# Reading a Binder Interface on a CHASE Domain

The target is a CHASE domain-containing protein from Streptomyces.

Target sequence: MTSAVITLCVALTGYFATYLNGLRLSQRERSLERLNRQLAELYGPLLALVEANHGAYRMFSRLHPRDDGRNLFQHHPDRPGDQPPTDEELAEWRTWTEAIILPNQRAMRQILTTKADLLVEPEMPGLLMELYVFSAIDEIELPRWVTGTRTQLPQEYPAGAATRYVRARFDELKRKQTRLLGSRG
Starting binder sequence: RRREFRRFYRSLQARAAGNERARAYLAESQQDFRAQGYSVSDDFDMEIFVEEYLEGFAKFLAREEAR

The structures are computed, and so is every verdict on binding, which is judged from those modelled interfaces and not from any measurement.

## Helices 2 and 3 beside the target's 67–71 loop

The starting design is the first baseline. The first candidate carries Tyr25Arg. Tyr25 sits on the binder's helix 2, where its side chain hydrogen-bonds to the backbone of the target's Asp68 and Arg70 and rests against both residues. Is predicted binding gained or reduced with Tyr25Arg?

Reduced, and by a wide margin, so the baseline stands. The model no longer settles on a reliable placement for the binder, so there are no new contacts to read. One likely cost is a second positive charge brought close to the target's Arg70.

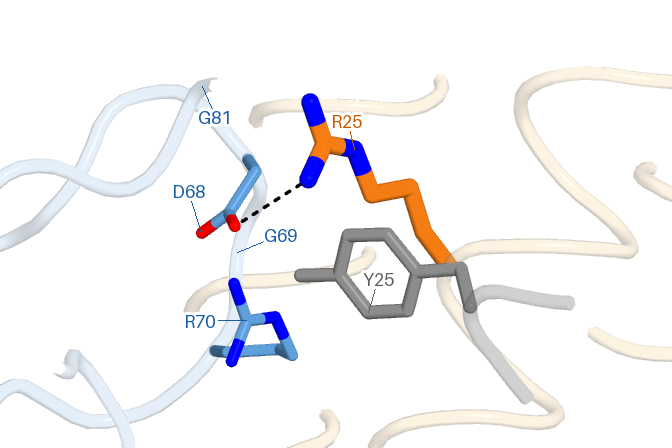
Close-up of Tyr25Arg, with the old side chain in gray, the new one in orange and the target's Asp68, Gly69, Arg70 and Gly81 in blue. Each close-up shows one of several predicted models, with close polar atoms joined by dashes; only those that persist from model to model count as bonds in the text.

The next change is Glu52Ser, on helix 3. Glu52 hydrogen-bonds to the target's His54, lies along Arg58, and uses its own backbone to hydrogen-bond to Asn71. Might the Glu52Ser variant be expected to bind the target more poorly?

Yes, much poorer binding is predicted, and the baseline is kept. Again the binder has no dependable modelled position. Serine is shorter and uncharged, so it probably cannot replace glutamate's reach or its negative charge beside Arg58.

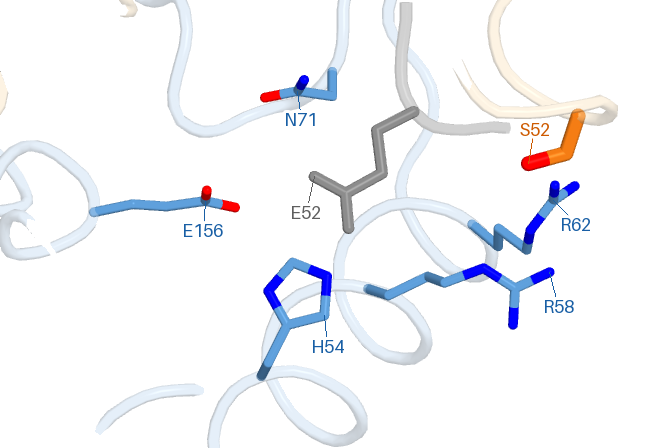
Close-up of Glu52Ser, laid onto the earlier design's pose, with the target's His54, Arg58, Arg62, Asn71 and Glu156.

One turn further along helix 3 is Gly56, which only grazes the target's Asp68 and Gly69. The candidate is Gly56His. Should Gly56His be avoided?

Yes, predicted binding drops sharply, and the baseline is unchanged. No trustworthy arrangement emerges from the model. Glycine has no side chain, so the likely problem is bulk: histidine puts a ring where the binder runs close to the loop.

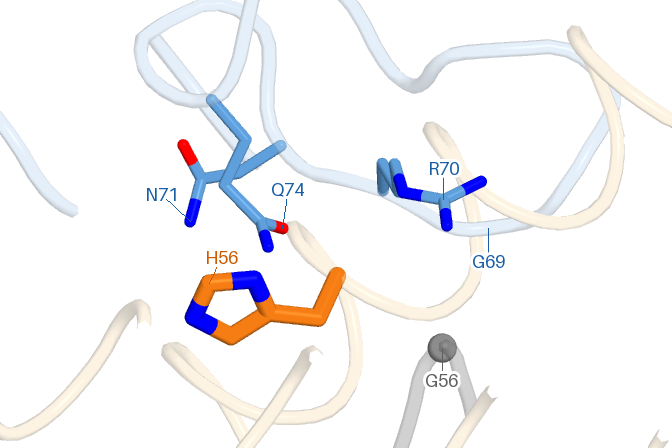
Close-up of Gly56His, laid onto the earlier design's pose, with the target's Gly69, Arg70, Asn71 and Gln74.

Next to it, Glu55 forms a salt bridge with the target's Arg62. The change is Glu55Lys. Is predicted binding gained or reduced with Glu55Lys?

Reduced, again heavily; the baseline remains. The modelled pose is lost. Lysine reverses the charge, so attraction to Arg62 probably becomes repulsion.

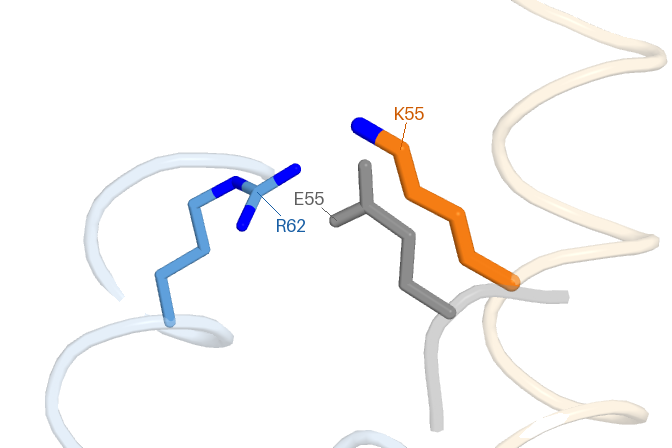
Close-up of Glu55Lys, laid onto the earlier design's pose, with the target's Arg62.

## The end of helix 2 and the loop that follows

Gln36 lies near the end of helix 2, where its backbone pairs with the backbone of the target's Gly160. The candidate carries Gln36Lys. Might it be expected to bind the target more poorly?

No; it is predicted to bind better, and it becomes the new baseline. Lys36 forms a salt bridge with the target's Glu156, and its backbone now pairs with Ala159 as well as Gly160. Opposite charges plausibly account for the gain. The salt bridge from Glu55 to Arg62 disappears here, so that contact is evidently not indispensable.

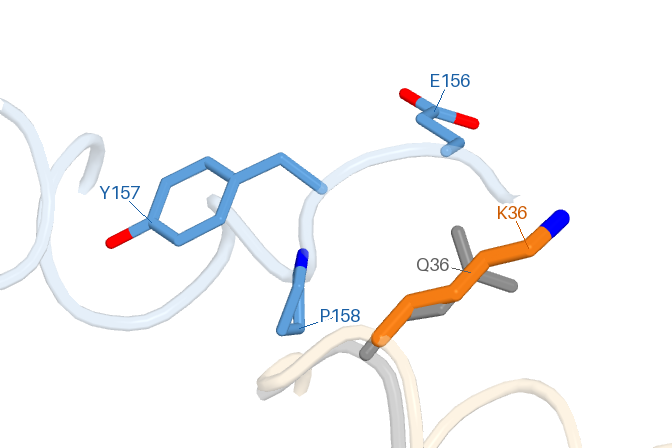
Close-up of Gln36Lys, with the target's Glu156, Tyr157 and Pro158.

From this baseline, the change is Lys36Ala, which would remove the side chain that meets Glu156 while leaving a backbone able, in principle, to pair with Ala159 and Gly160. Should Lys36Ala be avoided?

Yes, a large drop in binding is predicted, so Lys36 stays. The model gives no settled pose. Alanine has neither the charge nor the length to reach Glu156, which may be why it fails.

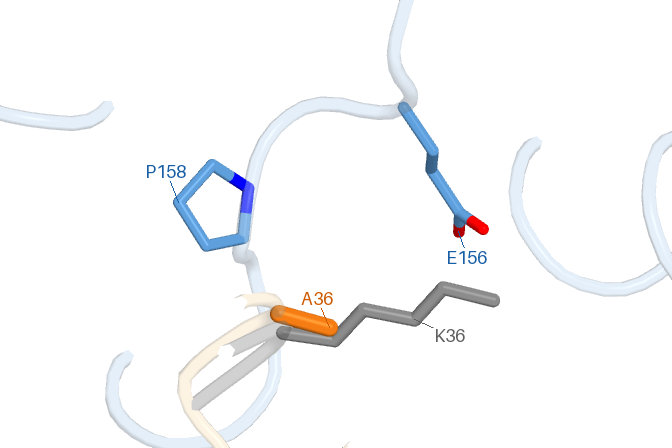
Close-up of Lys36Ala, laid onto the earlier design's pose, with the target's Glu156 and Pro158.

Ser39 is in the loop after helix 2 and makes only slight contact with the target's Arg164. The candidate is Ser39Asp. Is predicted binding gained or reduced with Ser39Asp?

Gained, and the baseline now carries both Lys36 and Asp39. The contact list hardly changes, since Asp39 also just grazes Arg164. A negative charge near a positive one is a reasonable explanation, though the contacts do not prove it.

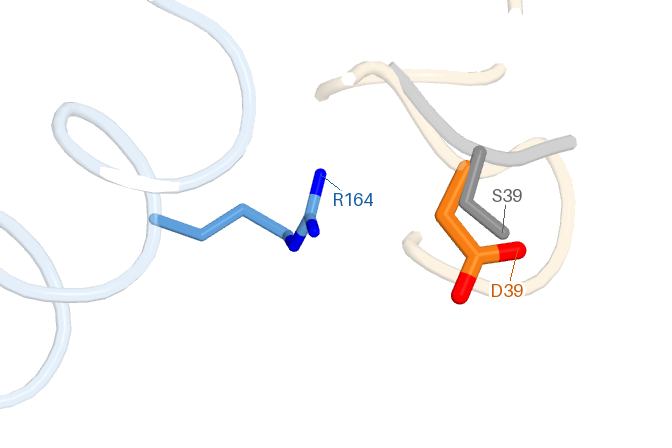
Close-up of Ser39Asp, with the target's Arg164.

Back on helix 2, Asp32 has a faint contact with the target's Gln74. The change is Asp32Tyr. Might the Asp32Tyr variant be expected to bind the target more poorly?

Yes, much more poorly by prediction, and the baseline is kept. Yet Tyr32 gains contacts: it hydrogen-bonds to the backbone of the target's Phe73 and rests against Phe73 and Gln74. Elsewhere, Glu52 loses its packing against His54. The contacts do not clearly explain so large a fall; they do show that more local contact need not mean a better design.

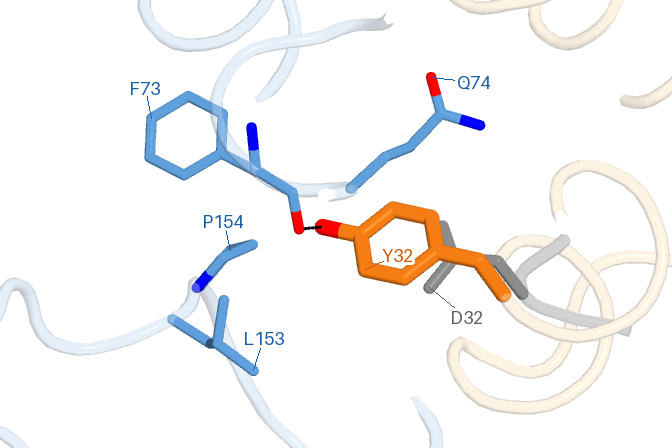
Close-up of Asp32Tyr, with the target's Phe73, Gln74, Leu153 and Pro154.

Lys36Ala now returns, this time with Asp39 present. In this baseline Lys36 is credited only with backbone pairing to the target's Ala159 and Gly160. Should Lys36Ala be avoided here too?

Yes, predicted binding again falls far, and the baseline holds. This time the pose is readable: Ala36 keeps the pairing with Gly160 but loses the one with Ala159. Alanine's small size probably leaves this edge poorly covered.

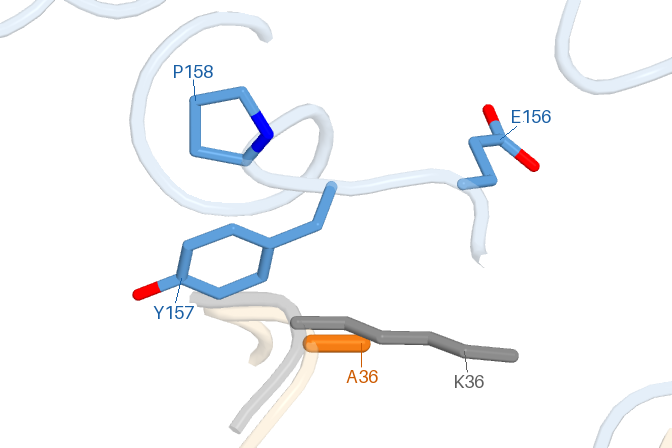
Close-up of Lys36Ala in the Asp39 background, with the target's Glu156, Tyr157 and Pro158.

## Tyr25, Arg63 and Gly37 around the contact edge

Tyr25Arg is also tried on the newer baseline. Here the tyrosine side chain hydrogen-bonds to the backbone of the target's Asp68, Gly69 and Arg70, and packs against Arg70. Is predicted binding gained or reduced with Tyr25Arg?

Reduced by a wide margin, so Tyr25 remains. Arg25 lies against Asp68 and Arg70 but makes none of the tyrosine's hydrogen bonds. It also sits near Arg70's like charge, a plausible added cost.

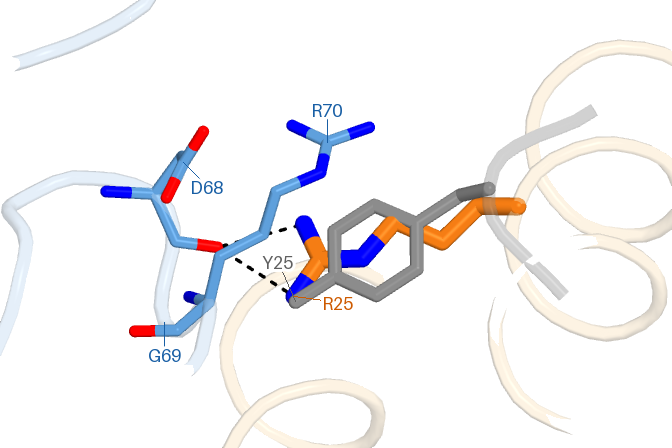
Close-up of Tyr25Arg in the Lys36 and Asp39 background, with the target's Asp68, Gly69 and Arg70.

On helix 3, Arg63 comes only marginally near the target's Asp67. The change is Arg63Lys. Might the Arg63Lys variant be expected to bind the target more poorly?

No; predicted binding is about the same, and the baseline is not replaced. Lys63 gains a hydrogen bond to Asp67's backbone without a visible benefit. Both side chains are positive, which may be why the swap is so well tolerated.

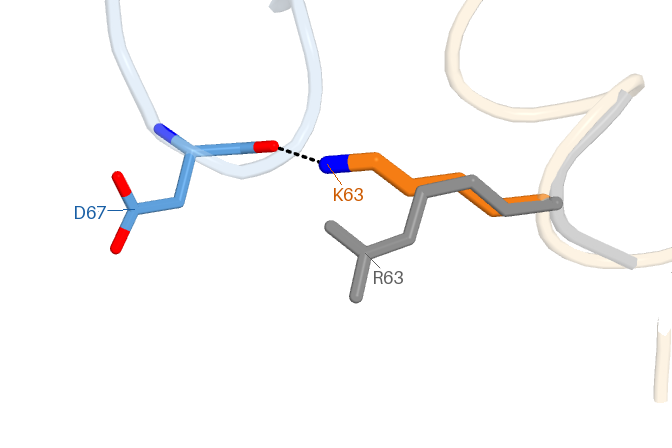
Close-up of Arg63Lys, with the target's Asp67.

Gly37, in the loop after helix 2, works entirely through its backbone, which pairs with the target's Ala161 and hydrogen-bonds to Arg164. The candidate carries Gly37Gln. Should Gly37Gln be avoided?

Yes, predicted binding drops steeply, and Gly37 is retained. The model finds no reliable pose. A long side chain probably crowds a spot where glycine lets the two backbones come close.

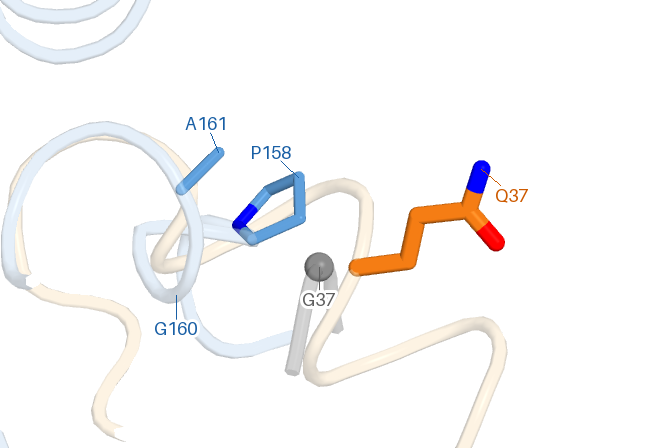
Close-up of Gly37Gln, laid onto the earlier design's pose, with the target's Pro158, Gly160 and Ala161.

Tyr25Phe is a finer test of position 25: it keeps the aromatic ring and removes the hydroxyl. Tyr25 still holds the backbone of the target's Asp68, Gly69 and Arg70. Is predicted binding gained or reduced with Tyr25Phe?

Reduced, and greatly; the baseline keeps Tyr25. Phe25 still packs on Arg70, but the side-chain hydrogen bonds are gone. The ring alone is apparently not enough, and polar contact with this loop seems to matter.

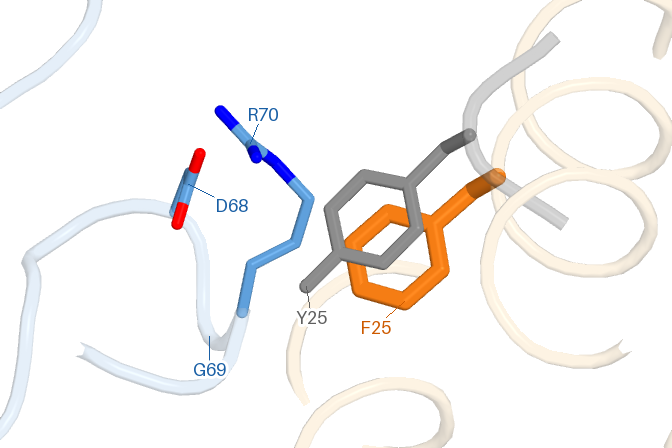
Close-up of Tyr25Phe, with the target's Asp68, Gly69 and Arg70.

## Asp45, Tyr38 and Glu28 facing the target's arginines

Asp45, near the start of helix 3, packs against the target's Arg164 and forms a salt bridge with it. The change is Asp45Glu. Might the Asp45Glu variant be expected to bind the target more poorly?

Yes, far poorer binding is predicted, and Asp45 stays. Glu45 keeps the salt bridge but not the packing, and the binder's Asp42 also loses its packing on Arg164. The charge is the same, so the longer side chain is the likely culprit.

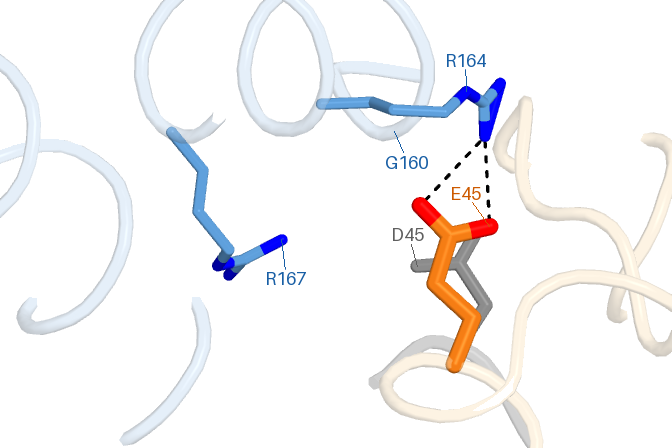
Close-up of Asp45Glu, with the target's Gly160, Arg164 and Arg167.

Tyr38, in the loop, hydrogen-bonds to the target's His54 and packs against His54 and Gly160. The candidate is Tyr38Glu. Should Tyr38Glu be avoided?

Yes, predicted binding falls a long way, leaving the baseline in place. Glu38 wins a salt bridge with Arg164, but the whole pose shifts. A few packing contacts appear elsewhere, while Lys36 and Gly37 lose their backbone pairing with the target's 159–161 stretch. The new charge pair probably does not repay the lost aromatic packing and pairing.

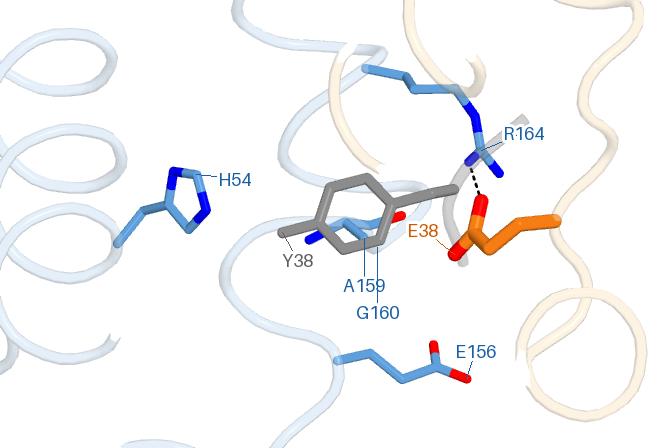
Close-up of Tyr38Glu, with the target's His54, Glu156, Ala159, Gly160 and Arg164.

Glu28, on helix 2, forms a salt bridge with the target's Arg70. The change is Glu28Trp. Is predicted binding gained or reduced with Glu28Trp?

Reduced, very markedly, so Glu28 is kept. No dependable pose survives. Tryptophan is bulky and uncharged, so it cannot offer Arg70 the same attraction.

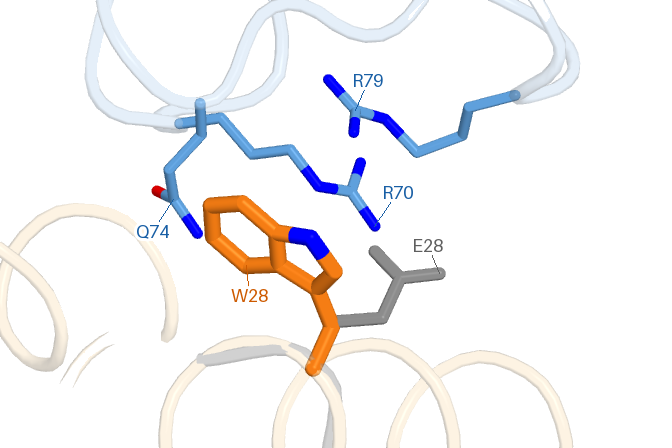
Close-up of Glu28Trp, laid onto the earlier design's pose, with the target's Arg70, Gln74 and Arg79.

## Position 25 in a changed setting

Four changes now arrive together: Arg3Glu/Tyr25Arg/Lys36Leu/Phe44His. Arg3, on helix 1, has no lasting contact with the target. Tyr25 bonds to the backbone of the target's 68–70 stretch, Lys36 pairs through its backbone with Ala159 and Gly160, and Phe44 packs on Arg167. Might this variant be expected to bind the target more poorly?

No; better binding is predicted, and all four changes enter the baseline. Arg25 now hydrogen-bonds to Asp68's backbone and forms a salt bridge with Asp68, although Arg70's like charge is still close. Leu36 packs on Glu156 and keeps both backbone pairings, and His44 still packs on Arg167. Glu28, Ser29 and Asp32 gain contacts too. Tyr25Arg alone fared far worse on the previous baseline, so the surroundings evidently matter, but nothing here shows which partner helps.

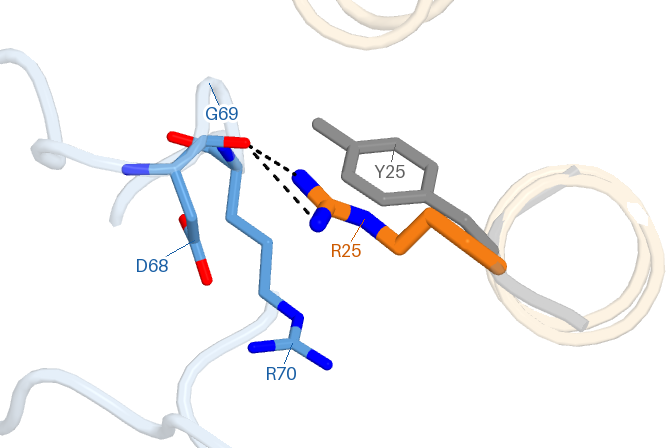
Close-up of Tyr25Arg within Arg3Glu/Tyr25Arg/Lys36Leu/Phe44His, with the target's Asp68, Gly69 and Arg70.

On this baseline, the candidate carries Arg25His, at the residue that bonds to and pairs with the target's Asp68. Should Arg25His be avoided?

Yes, predicted binding drops, though less drastically than in many cases above, and Arg25 stays. His25 keeps the hydrogen bond to Asp68's backbone but loses the salt bridge. Asp32 and Glu52 also lose salt bridges, to Arg79 and Arg58, while Phe60 gains packing on Asp68. Weaker charge pairing is the likely reason.

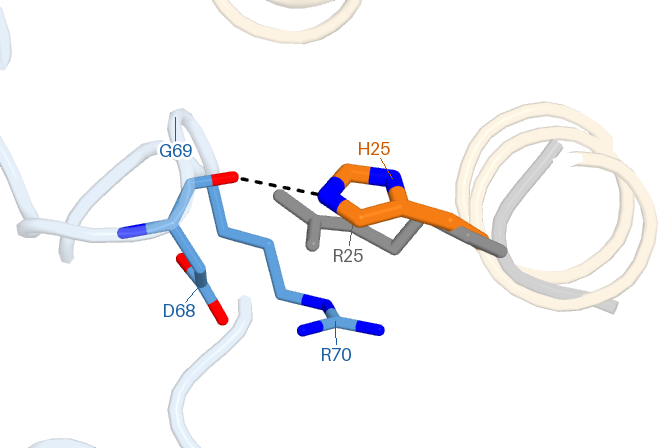
Close-up of Arg25His, with the target's Asp68, Gly69 and Arg70.

The best design overall is therefore the four-change candidate, which also carries Ser39Asp. It is predicted to bind far better than the starting design.

Best design sequence: RREEFRRFYRSLQARAAGNERARARLAESQQDFRALGYDVSDDHDMEIFVEEYLEGFAKFLAREEAR

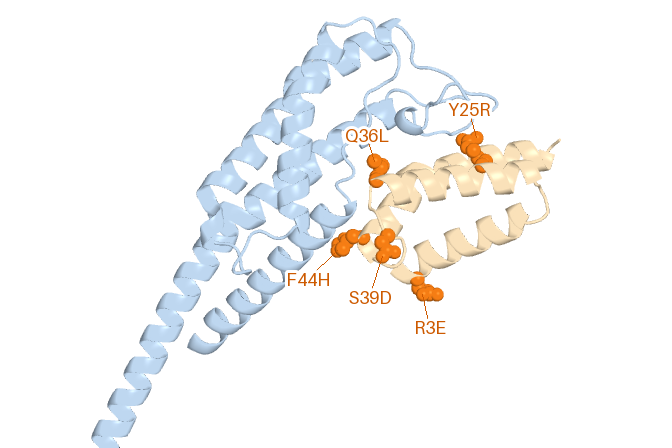
The whole final complex, with the target in pale blue, the binder in pale orange and the side chains that differ from the start as orange spheres.

## What this target wants from a binder

The predictions favor a binder that answers a face rich in arginine with well-placed acids. Glu28 suits Arg70 and Arg79, Glu52 suits Arg58 and His54, and Asp45 suits Arg164, where even the slightly longer glutamate is disfavored. Asp39 helps near Arg164. At position 55, lysine is to be avoided, though glutamate's salt bridge with Arg62 can be lost without harm.

Position 25 needs a side chain that hydrogen-bonds to the backbone around Asp68. Tyrosine does this in the earlier designs; arginine does it only alongside the other three changes, where it beats histidine.

Position 36 favors a side chain with some length beside Glu156. Lysine improves on glutamine and alanine fails twice, while leucine is supported only as part of a group. His44 and Glu3 carry the same doubt.

Tyr38 should stay aromatic and polar against His54 and Gly160. Gly37 and Gly56 are best left without side chains, and position 63 accepts either arginine or lysine. Above all, a new contact is not a gain in itself: Asp32Tyr and Tyr38Glu both add contacts and are still predicted to bind far worse.